Designing a helical minibinder against Pseudomonas profilin

This site on profilin, from Pseudomonas, poses a problem of mixed chemistry: aromatic rings and exposed loop backbone lie among acidic, basic and amide side chains. A binder must cover the nonpolar patches without stripping water from polar groups it cannot partner.

Target sequence: MSWQAYVDNNLVGTGFVSQGAILGLDGSTWASSPGLCIAPDQIKPVADGLAGILDLGELLKKGLTVNFKKYLVVSPPDSKIITGRGYGDGIVITKTKHSIIVGFHYDSMAPGKCASAVEKLADELIELGY

Starting binder, 91 residues: MRRRRRRLRRLRREILEREDGFYELGRIVEEIARRRDPELARELIEVVEEVLEEVKEELRRNPDDEDIEELVRQLEIALNHLRNLYRQISQ

Modelled complex:
Amino acid sequence: MSWQAYVDNNLVGTGFVSQGAILGLDGSTWASSPGLCIAPDQIKPVADGLAGILDLGELLKKGLTVNFKKYLVVSPPDSKIITGRGYGDGIVITKTKHSIIVGFHYDSMAPGKCASAVEKLADELIELGY
Amino acid sequence: MRRRRRRLRRLRREILEREDGFYELGRIVEEIARRRDPELARELIEVVEEVLEEVKEELRRNPDDEDIEELVRQLEIALNHLRNLYRQISQ
């Protein structure tokens, strides 16, 4: 299965994720929904924080800017999944051994189901060695 | 075409006034990608280039303003993404 098929089927295809992406730990995009703008400078610090390499304190205070929007982090500091709230939508981020998985959801979608879809994909990739 | 130009002028104003212009920019970029519309991509590139020039001039007048510096960085990221998209859909 291609990386784009994971995004299209296992994230967006669930109906609980409006747009999604899978990136390498360096922040380079492996696959994404059309039109998403996620730069390495924006996403790599999140992955480093999830890995324990970087303190997430300033990210939690300042928020996260990706895809033309600022998101306020609302997840607990020790969470293995970062969740954030933006204007009209939300974001969910987690990492695997070699990748970063990002999911977005509209306010009309259930944030918990978006997070579950992202977690399930992350678990699948981890089982495959990614 | 007239609706498209009016939309782009409004976007320019919103970015320069530091409102929700970034959200509208993102929506137009998504539309370009979905519809594979190279003409809209080219027009948006021109607008973003013009706005970036104006914001860079403002940064020169206020070199310590972190909000202006961040806006320049975000516009440069957006412009690079948009140029790559334009090349992709023009083939």
């Amino acid at each position: 299965m291609s990386w784009q098929a994971y995004v299209d089927n296992n994230l967006v295809g669930t109906g609980f994720v409006s747009q999604g992406a899978i990136l390498g730990l360096d922040g380079s995009t492996w696959a994404s929904s059309p039109g998403l703008c996620i730069a390495p400078d924006q996403i790599k610090p999140v992955a480093d924080g999830l890995a324990g390499i970087l303190d997430l304190g300033e990210l939690l205070k300042k928020g996260l800017t990706v895809n033309f929007k600022k998101y306020l982090v609302v997840s607990p500091p020790d969470s293995k999944i970062i969740t954030g709230r933006g204007y009209g939508d939300g974001i969910v981020i987690t990492k695997t051994k070699h990748s970063i998985i990002v999911g977005f959801h509209y306010d009309s979608m259930a944030p918990g189901k978006c997070a579950s879809a992202v977690e399930k994909l992350a678990d699948e990739l981890i089982e495959l060695g990614y | 075409m007239r609706r498209r130009r009016r939309r782009l002028r409004r976007l320019r104003r919103e970015i320069l006034e530091r409102e929700d212009g970034f959200y509208e920019l993102g929506r137009i970029v998504e539309e370009i990608a979905r519809r594979r519309d190279p003409e809209l991509a080219r027009e948006l590139i021109e607008v973003v280039e013009e706005v970036l020039e104006e914001v860079k001039e403002e940064l020169r007048r206020n070199p310590d303003d972190e909000d202006i510096e961040e806006l320049v960085r975000q516009l440069e990221i957006a412009l690079n993404h948009l140029r790559n998209l334009y090349r992709q859909i023009s083939q």

Every structure and outcome here is computed, and none has been measured in an assay.

At the start, the binder's helix 2 rests Phe22, Leu25 and Val29 on target Phe68, Tyr23 on target Lys69 and Tyr87, and Ala33 on target Pro34. From helix 4, Gln74 hydrogen-bonds to target Gln42, Ile77 meets target Ala39 and Gln42, Ala78 meets target Phe68, and His81 lies against target Cys37. All mutations are in the binder. Each variant is built on and compared with the current lead, initially this starting design.

(1) Suppose the budget covers only variants predicted to improve binding. Does Glu19Asp with Ile77Arg qualify? Result: It does not; predicted binding goes down. Glu19, in helix 2, has no steady target contact, while Ile77 gives nonpolar cover to target Ala39 and Gln42. The variant has no reliable pose, so contacts cannot explain the loss or assign it to either mutation. The starting design remains the lead.

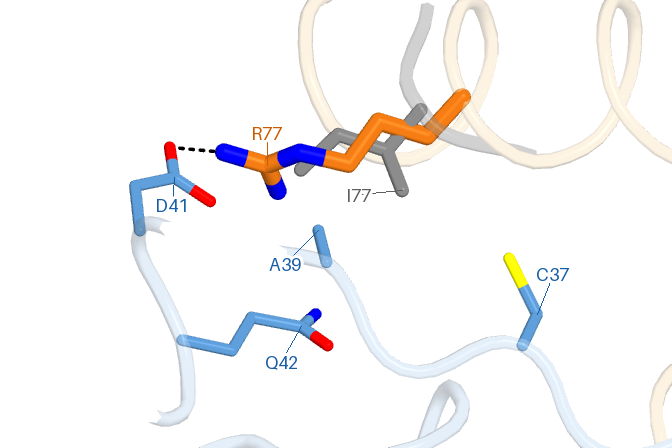
Ile77Arg beside target Cys37, Ala39, Asp41 and Gln42, with the old side chain gray, the new one orange and target residues blue. In every panel, a dashed line is a polar contact in that particular model; the text follows the consensus of the predictions, so the two can differ.

(2) In the model, do Asp20Glu and Gln74Ser tighten or loosen the complex? Result: Neither; the modelled complex is about as tight. Position 20, in helix 2, stays clear of the target. The short Ser74 gives up the hydrogen bond to target Gln42 and only grazes target Thr65. Meanwhile binder Glu66 forms a salt bridge with target Lys62, and binder Glu70 hydrogen-bonds to target Thr65, perhaps compensating. Neither mutation is kept.

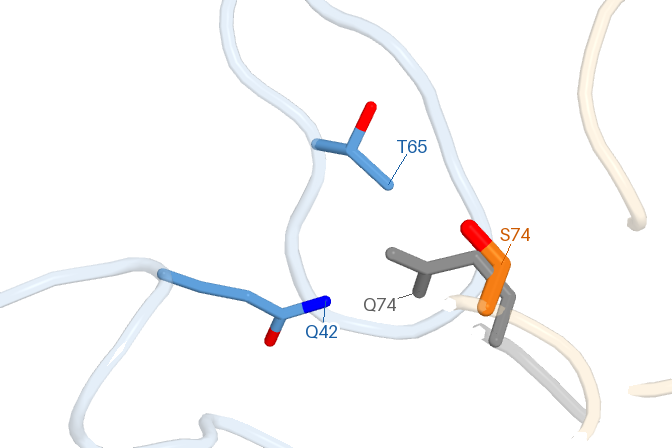
Gln74Ser with target Gln42 and Thr65.

(3) Are Asp20Glu, Ile77Arg and His81Phe together expected to increase affinity? Result: Yes, an increase is expected, and this variant becomes the lead. Glu20 now reaches target Tyr87. Arg77 leaves target Ala39, lies along Cys37 and Gln42, and forms a salt bridge with Asp41, which isoleucine cannot do. Phe81 extends the histidine's contact with target Cys37 to Gly35, Leu36 and Phe68, as suits a larger, less polar ring. Binder Tyr23 also gains target Gly88 and Asp89, though Gln74 loses its hydrogen bond. No mutation can take the credit alone.

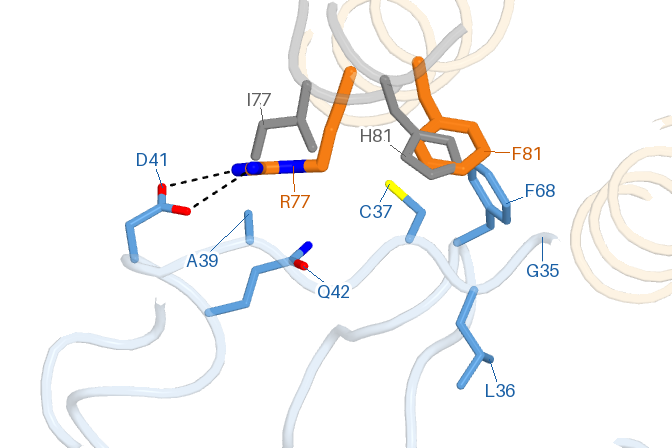
Ile77Arg and His81Phe with target Gly35, Leu36, Cys37, Ala39, Asp41, Gln42 and Phe68.

(4) Claim: the variant with Glu20Asp and Glu30Thr binds better than the current lead. Agree or disagree? Result: Disagree; it is predicted to bind worse, and is dropped. In the lead, Glu20 rests on target Tyr87, and Glu30, also in helix 2, brushes target Gln19, Pro34 and Gly35. Both replacements are shorter, and threonine is a poorer helix former. With no dependable pose, these remain only possible causes.

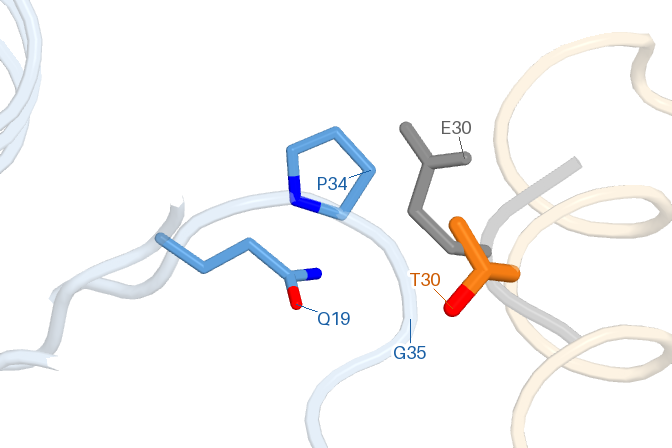
Glu30Thr near target Gln19, Pro34 and Gly35.

(5) Would Glu20Trp with Glu30Met be a step backward? Result: Yes, predicted binding worsens greatly, and the lead stands. The acids beside target Tyr87 and Gln19 give way to hydrophobic side chains, one very bulky. These partly polar edges may suit glutamate better, but the model cannot place the variant convincingly, and the two mutations cannot be separated.

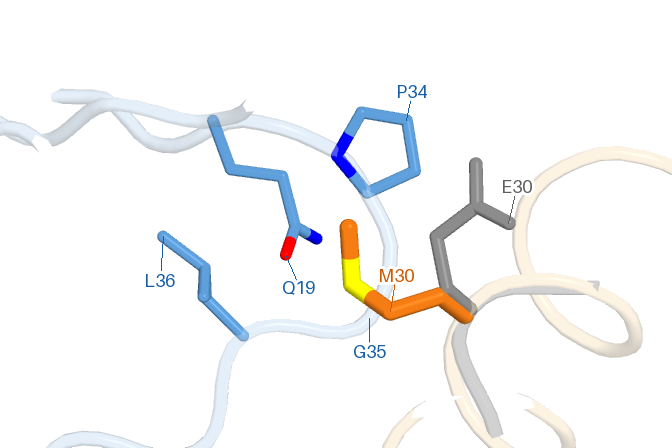
Glu30Met, with the variant laid onto the earlier design's pose, near target Gln19, Pro34, Gly35 and Leu36.

(6) Were the binder to carry Phe22Met, how would it fare against the current lead? Result: Better, by prediction, so Met22 is carried forward. Both side chains lie against target Phe68, but flexible methionine may let the helices settle more comfortably around that ring. Consistent with a small adjustment, binder Arg27 gains target Tyr106 and binder Glu70 hydrogen-bonds to target Thr65, while binder Leu25 loses target Phe68.

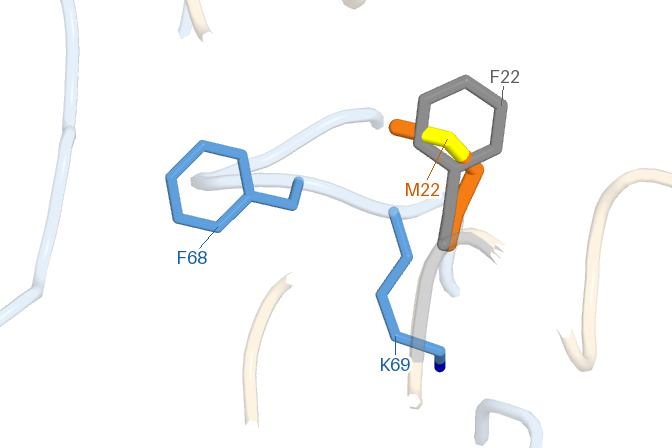
Phe22Met beside target Phe68 and Lys69.

(7) If only predicted improvements earn a place, does Glu70Phe earn one? Result: No; predicted binding falls, and Glu70 stays. This helix 4 glutamate hydrogen-bonds to target Thr65. Phenylalanine lies against target Thr65 and Lys70, but can neither accept that bond nor complement the lysine's charge. Nonpolar contact seems a poor substitute for an acid here.

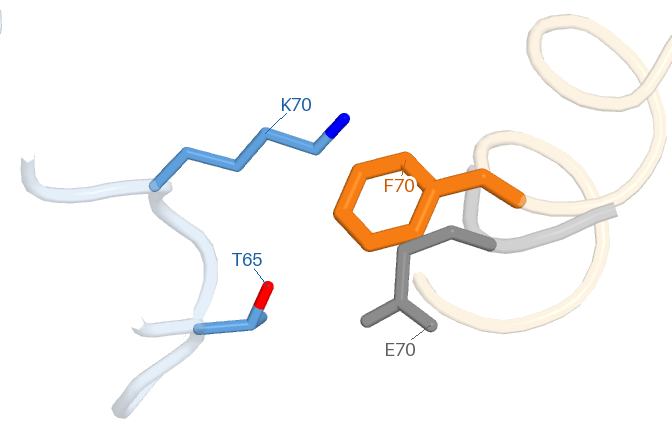
Glu70Phe with target Thr65 and Lys70.

(8) Do Tyr23Phe and Gln74Ser tighten or loosen the modelled complex? Result: They tighten it in the model, and both join the lead. Phe23 keeps the tyrosine's contacts with target Lys69, Tyr87, Gly88 and Asp89 and adds Tyr106. Gln74, which in the preceding lead touches target Thr65 and hydrogen-bonds to target Gln42 and the Asn67 backbone, becomes a serine that only skims target Thr65 and Phe68. Those bonds evidently can be spared, although the source of the gain is not isolated.

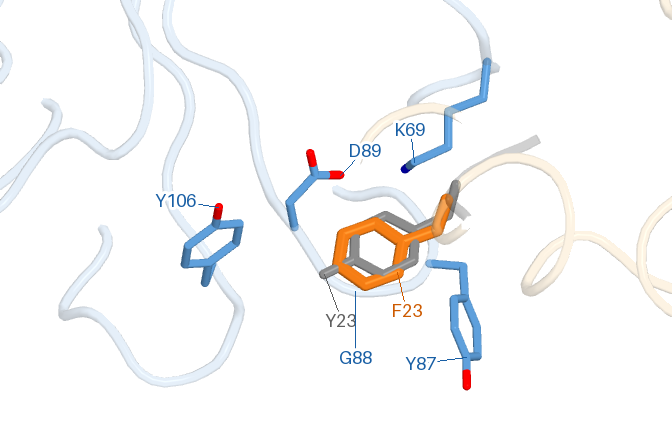
Tyr23Phe among target Lys69, Tyr87, Gly88, Asp89 and Tyr106.

(9) Is an increase in affinity expected from Glu19Leu with Ala33Ser? Result: No; a decrease is expected, and neither is kept. Glu19 by now rests on target Tyr87, a contact leucine loses. Ser33 retains alanine's contact with target Pro34 and adds a hydrogen bond to the target's Gly35 backbone. That bond may not repay the cost of taking a hydroxyl out of water, but either mutation could be responsible.

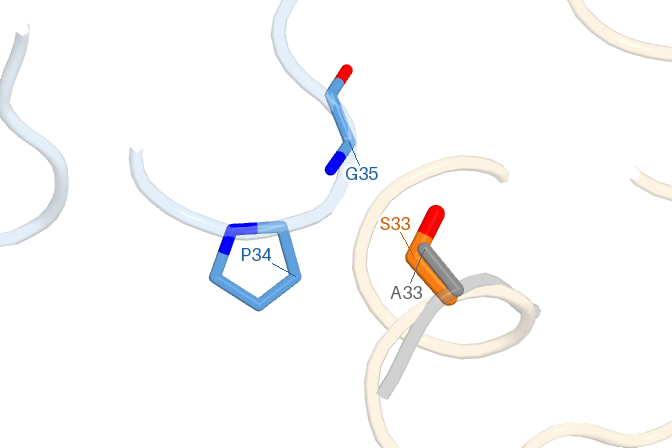
Ala33Ser beside target Pro34 and Gly35.

(10) Claim: Phe23Ile with Phe81Ile makes a better binder than the current lead. Agree or disagree? Result: Disagree; predicted binding is far worse, and both rings stay. Phe23 spans the target patch around Tyr87, while Phe81 covers target Gly35, Leu36 and Cys37. Isoleucine is hydrophobic too, but smaller and branched near the backbone, so it probably cannot replace a flat ring at one or both sites. No trustworthy pose is available to check this.

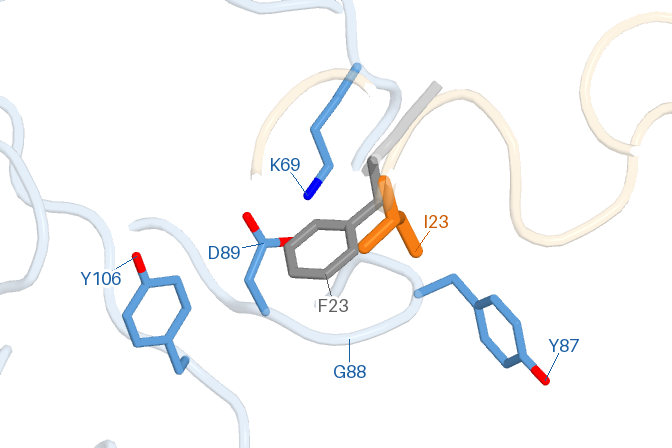
Phe23Ile with target Lys69, Tyr87, Gly88, Asp89 and Tyr106.

(11) Would Glu19Asp with Arg27Gly set the binder back? Result: Yes, predicted binding drops sharply, and the lead is unchanged. Asp19 loses target Tyr87; Gly27 gives up arginine's contact with target Tyr106 and scarcely reaches Tyr87. The pose shifts: binder Glu20 leaves target Tyr87, and binder Phe23 leaves target Lys69 and Gly88. New contacts, from binder Glu30 and Ala33 to target Tyr106 and from binder Arg77 to target Asn67, do not compensate. Glycine may also destabilize helix 2, directly after Gly26.

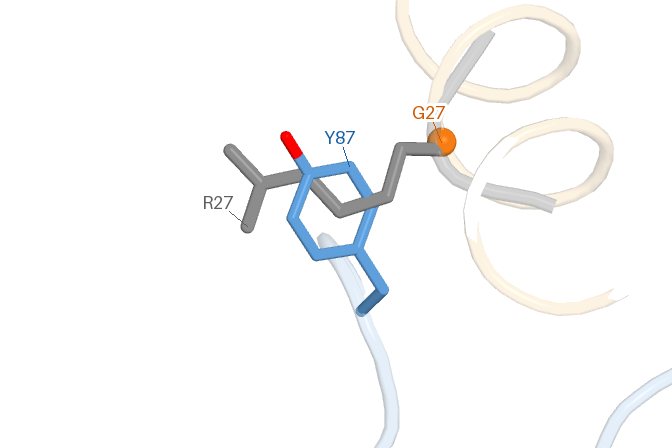
Arg27Gly near target Tyr87, with the old binder laid onto the new pose.

(12) How would a binder carrying Arg77Thr compare with the current lead? Result: It is predicted to fare far worse, so Arg77 stays. Arginine forms a salt bridge with target Asp41 and lies against target Gln42. Threonine loses both and merely grazes target Cys37. This lone mutation suggests that the position needs reach, positive charge or both.

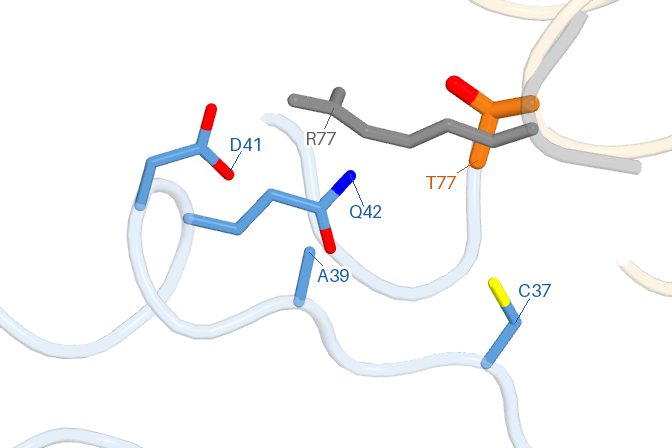
Arg77Thr with target Cys37, Ala39, Asp41 and Gln42.

(13) On a budget reserved for predicted gains, does Arg77Gln qualify? Result: It does not; predicted binding falls steeply, and arginine is again retained. Glutamine is longer than threonine but also neutral, and it rests on target Phe68 instead of Asp41 and Gln42. The pose moves, parting binder Phe23 from target Lys69 and binder Val29 from target Phe68. The salt bridge probably helps hold the whole binder in register.

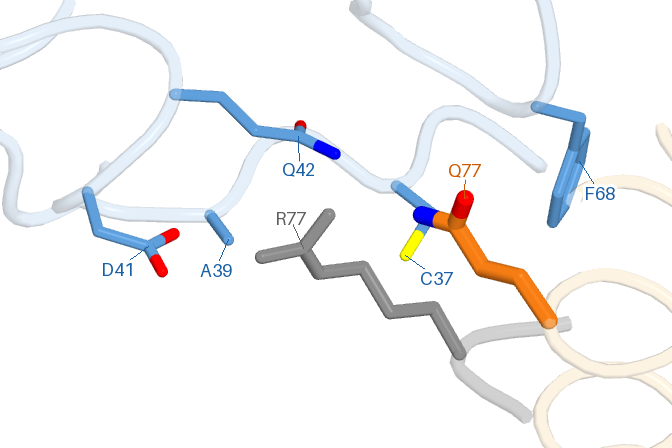
Arg77Gln with target Cys37, Ala39, Asp41, Gln42 and Phe68.

(14) In the model, is the complex tighter or looser with Glu30Asp and Phe81Leu? Result: The modelled complex is much looser, and the variant is dropped. Glu30 only brushes target Gln19, Pro34 and Gly35, whereas Phe81 sits firmly on target Gly35 to Cys37. Losing the ring is the more natural suspect, as leucine offers less flat surface. However, no credible pose emerges, and Asp30 may contribute.

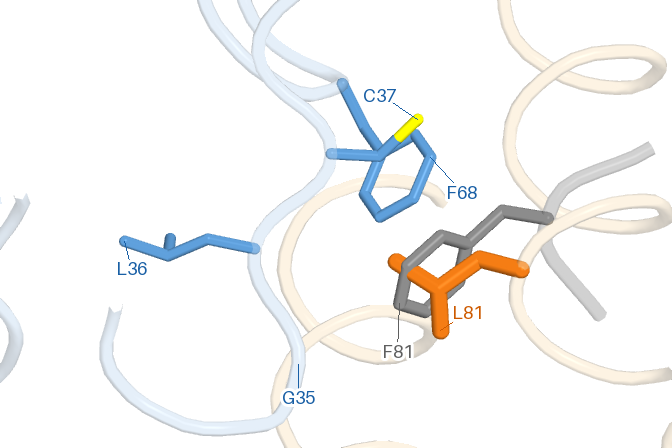
Phe81Leu with target Gly35, Leu36, Cys37 and Phe68.

(15) Are Phe23Met and Arg27Gln expected to raise affinity? Result: No; a large decrease is expected, and neither is adopted. The variant removes both the ring spanning target Lys69, Tyr87, Gly88 and Asp89 and the arginine that joins it against target Tyr106. Methionine may lack the rigid face this patch favors, but the pose is too uncertain to show which loss matters.

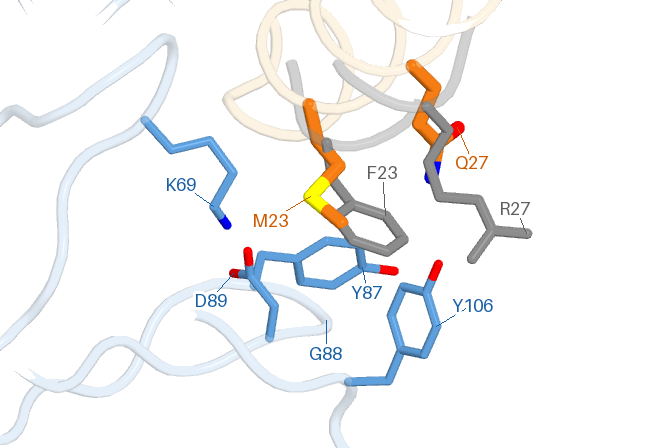
Phe23Met and Arg27Gln with target Lys69, Tyr87, Gly88, Asp89 and Tyr106.

(16) Claim: Gly26Ala with Glu46Pro improves on the current lead. Agree or disagree? Result: Agree; it is predicted to bind better and becomes the lead. Gly26 grazes target Phe68, and alanine adds only a light touch on target Asn67. Position 46, in helix 3, has no steady target contact before or after. Elsewhere, binder Glu30 settles onto target Gln19 and binder Phe81 regains target Phe68. Alanine may steady helix 2, but a contribution from proline cannot be excluded.

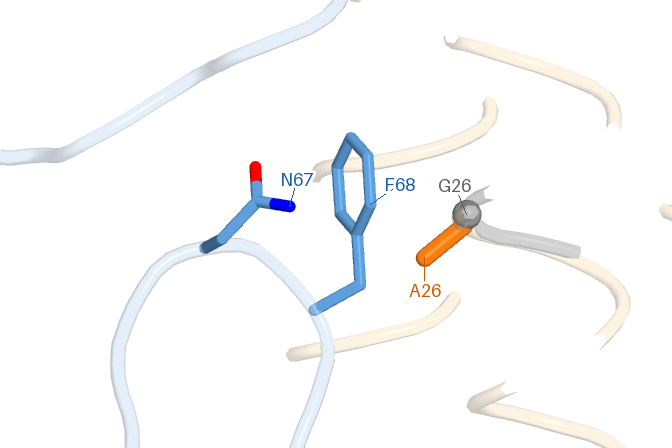
Gly26Ala beside target Asn67 and Phe68.

(17) Would Glu19Asp, Phe23Tyr and Glu70Asp together be a step backward? Result: No, the prediction is more like standing still, and the lead is retained. Position 19 grazes target Tyr87 either way. Tyr23 loses target Tyr106 but keeps the ring's other partners. Asp70 loses the hydrogen bond to target Thr65 while preserving the salt bridge that binder Glu70 now makes with target Lys70. Binder Arg27, Glu66 and Arg77 gain target Tyr106, Lys62 and Ala39, respectively. Conserving ring and charge may be enough, or the changes may cancel.

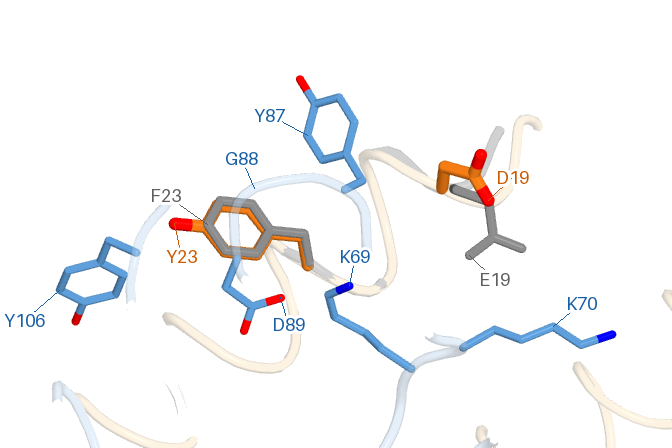
Phe23Tyr and Glu19Asp with target Lys69, Lys70, Tyr87, Gly88, Asp89 and Tyr106.

(18) Were the binder to carry Glu19Asp alone, how would it fare? Result: It is predicted to be on par with the current lead, and is not kept. Both acids make only glancing contact with target Tyr87, so length seems to matter little. This hints that Arg27Gly drove the loss in variant 11, though that lead differed. The loss in variant 1 remains unexplained.

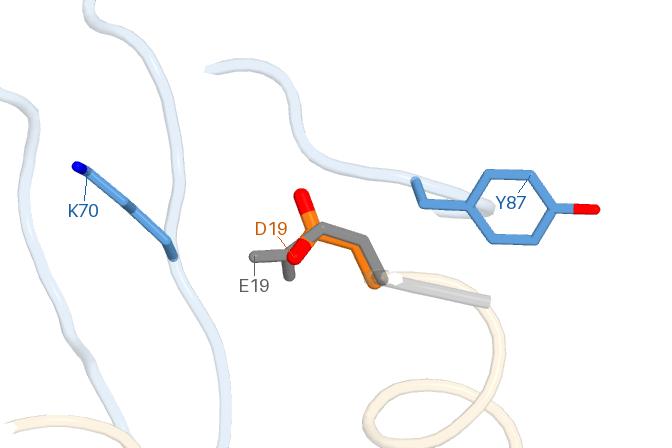
Glu19Asp with target Lys70 and Tyr87.

The best design overall is variant 16, carrying Asp20Glu, Phe22Met, Tyr23Phe, Gly26Ala, Glu46Pro, Gln74Ser, Ile77Arg and His81Phe. It is predicted to bind far better than the starting design, with a confidently modelled interface.

Final sequence: MRRRRRRLRRLRREILEREEGMFELARIVEEIARRRDPELARELIPVVEEVLEEVKEELRRNPDDEDIEELVRSLERALNFLRNLYRQISQ

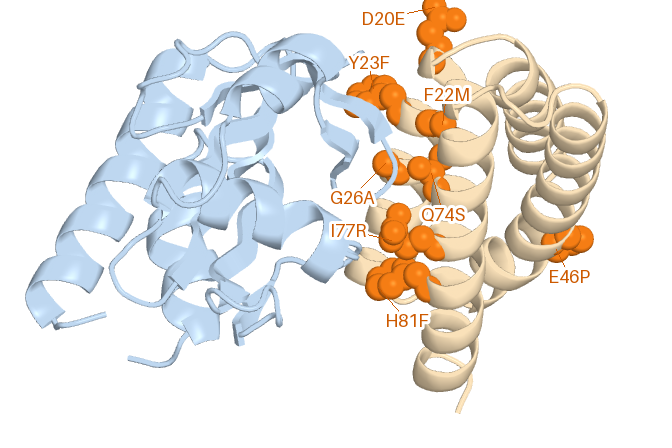
The whole final complex, with the target pale blue, the binder pale orange and side chains that differ from the start as orange spheres.

What does this target want from a binder? The predictions favor aromatic rings at binder position 23, over the target's Tyr87 patch, and position 81, over the target's Gly35 to Cys37 loop. They favor arginine at 77, reaching target Asp41, and an acid at 70, near target Thr65 and Lys70, which binder Asp67 also engages. Around target Phe68 they favor nonpolar cover from binder Val29, Ala78 and Met22, the last preferred to phenylalanine. At the edges, binder Glu20 hydrogen-bonds to target Tyr87, Glu30 meets target Gln19, and Ala33 meets target Pro34.

The predictions argue most directly against threonine or glutamine at binder position 77 and phenylalanine at 70. Less certainly, because the mutations came in pairs, they disfavor nonaromatic residues at 23 and 81, glycine or glutamine at 27, and replacing the glutamates at 20 and 30.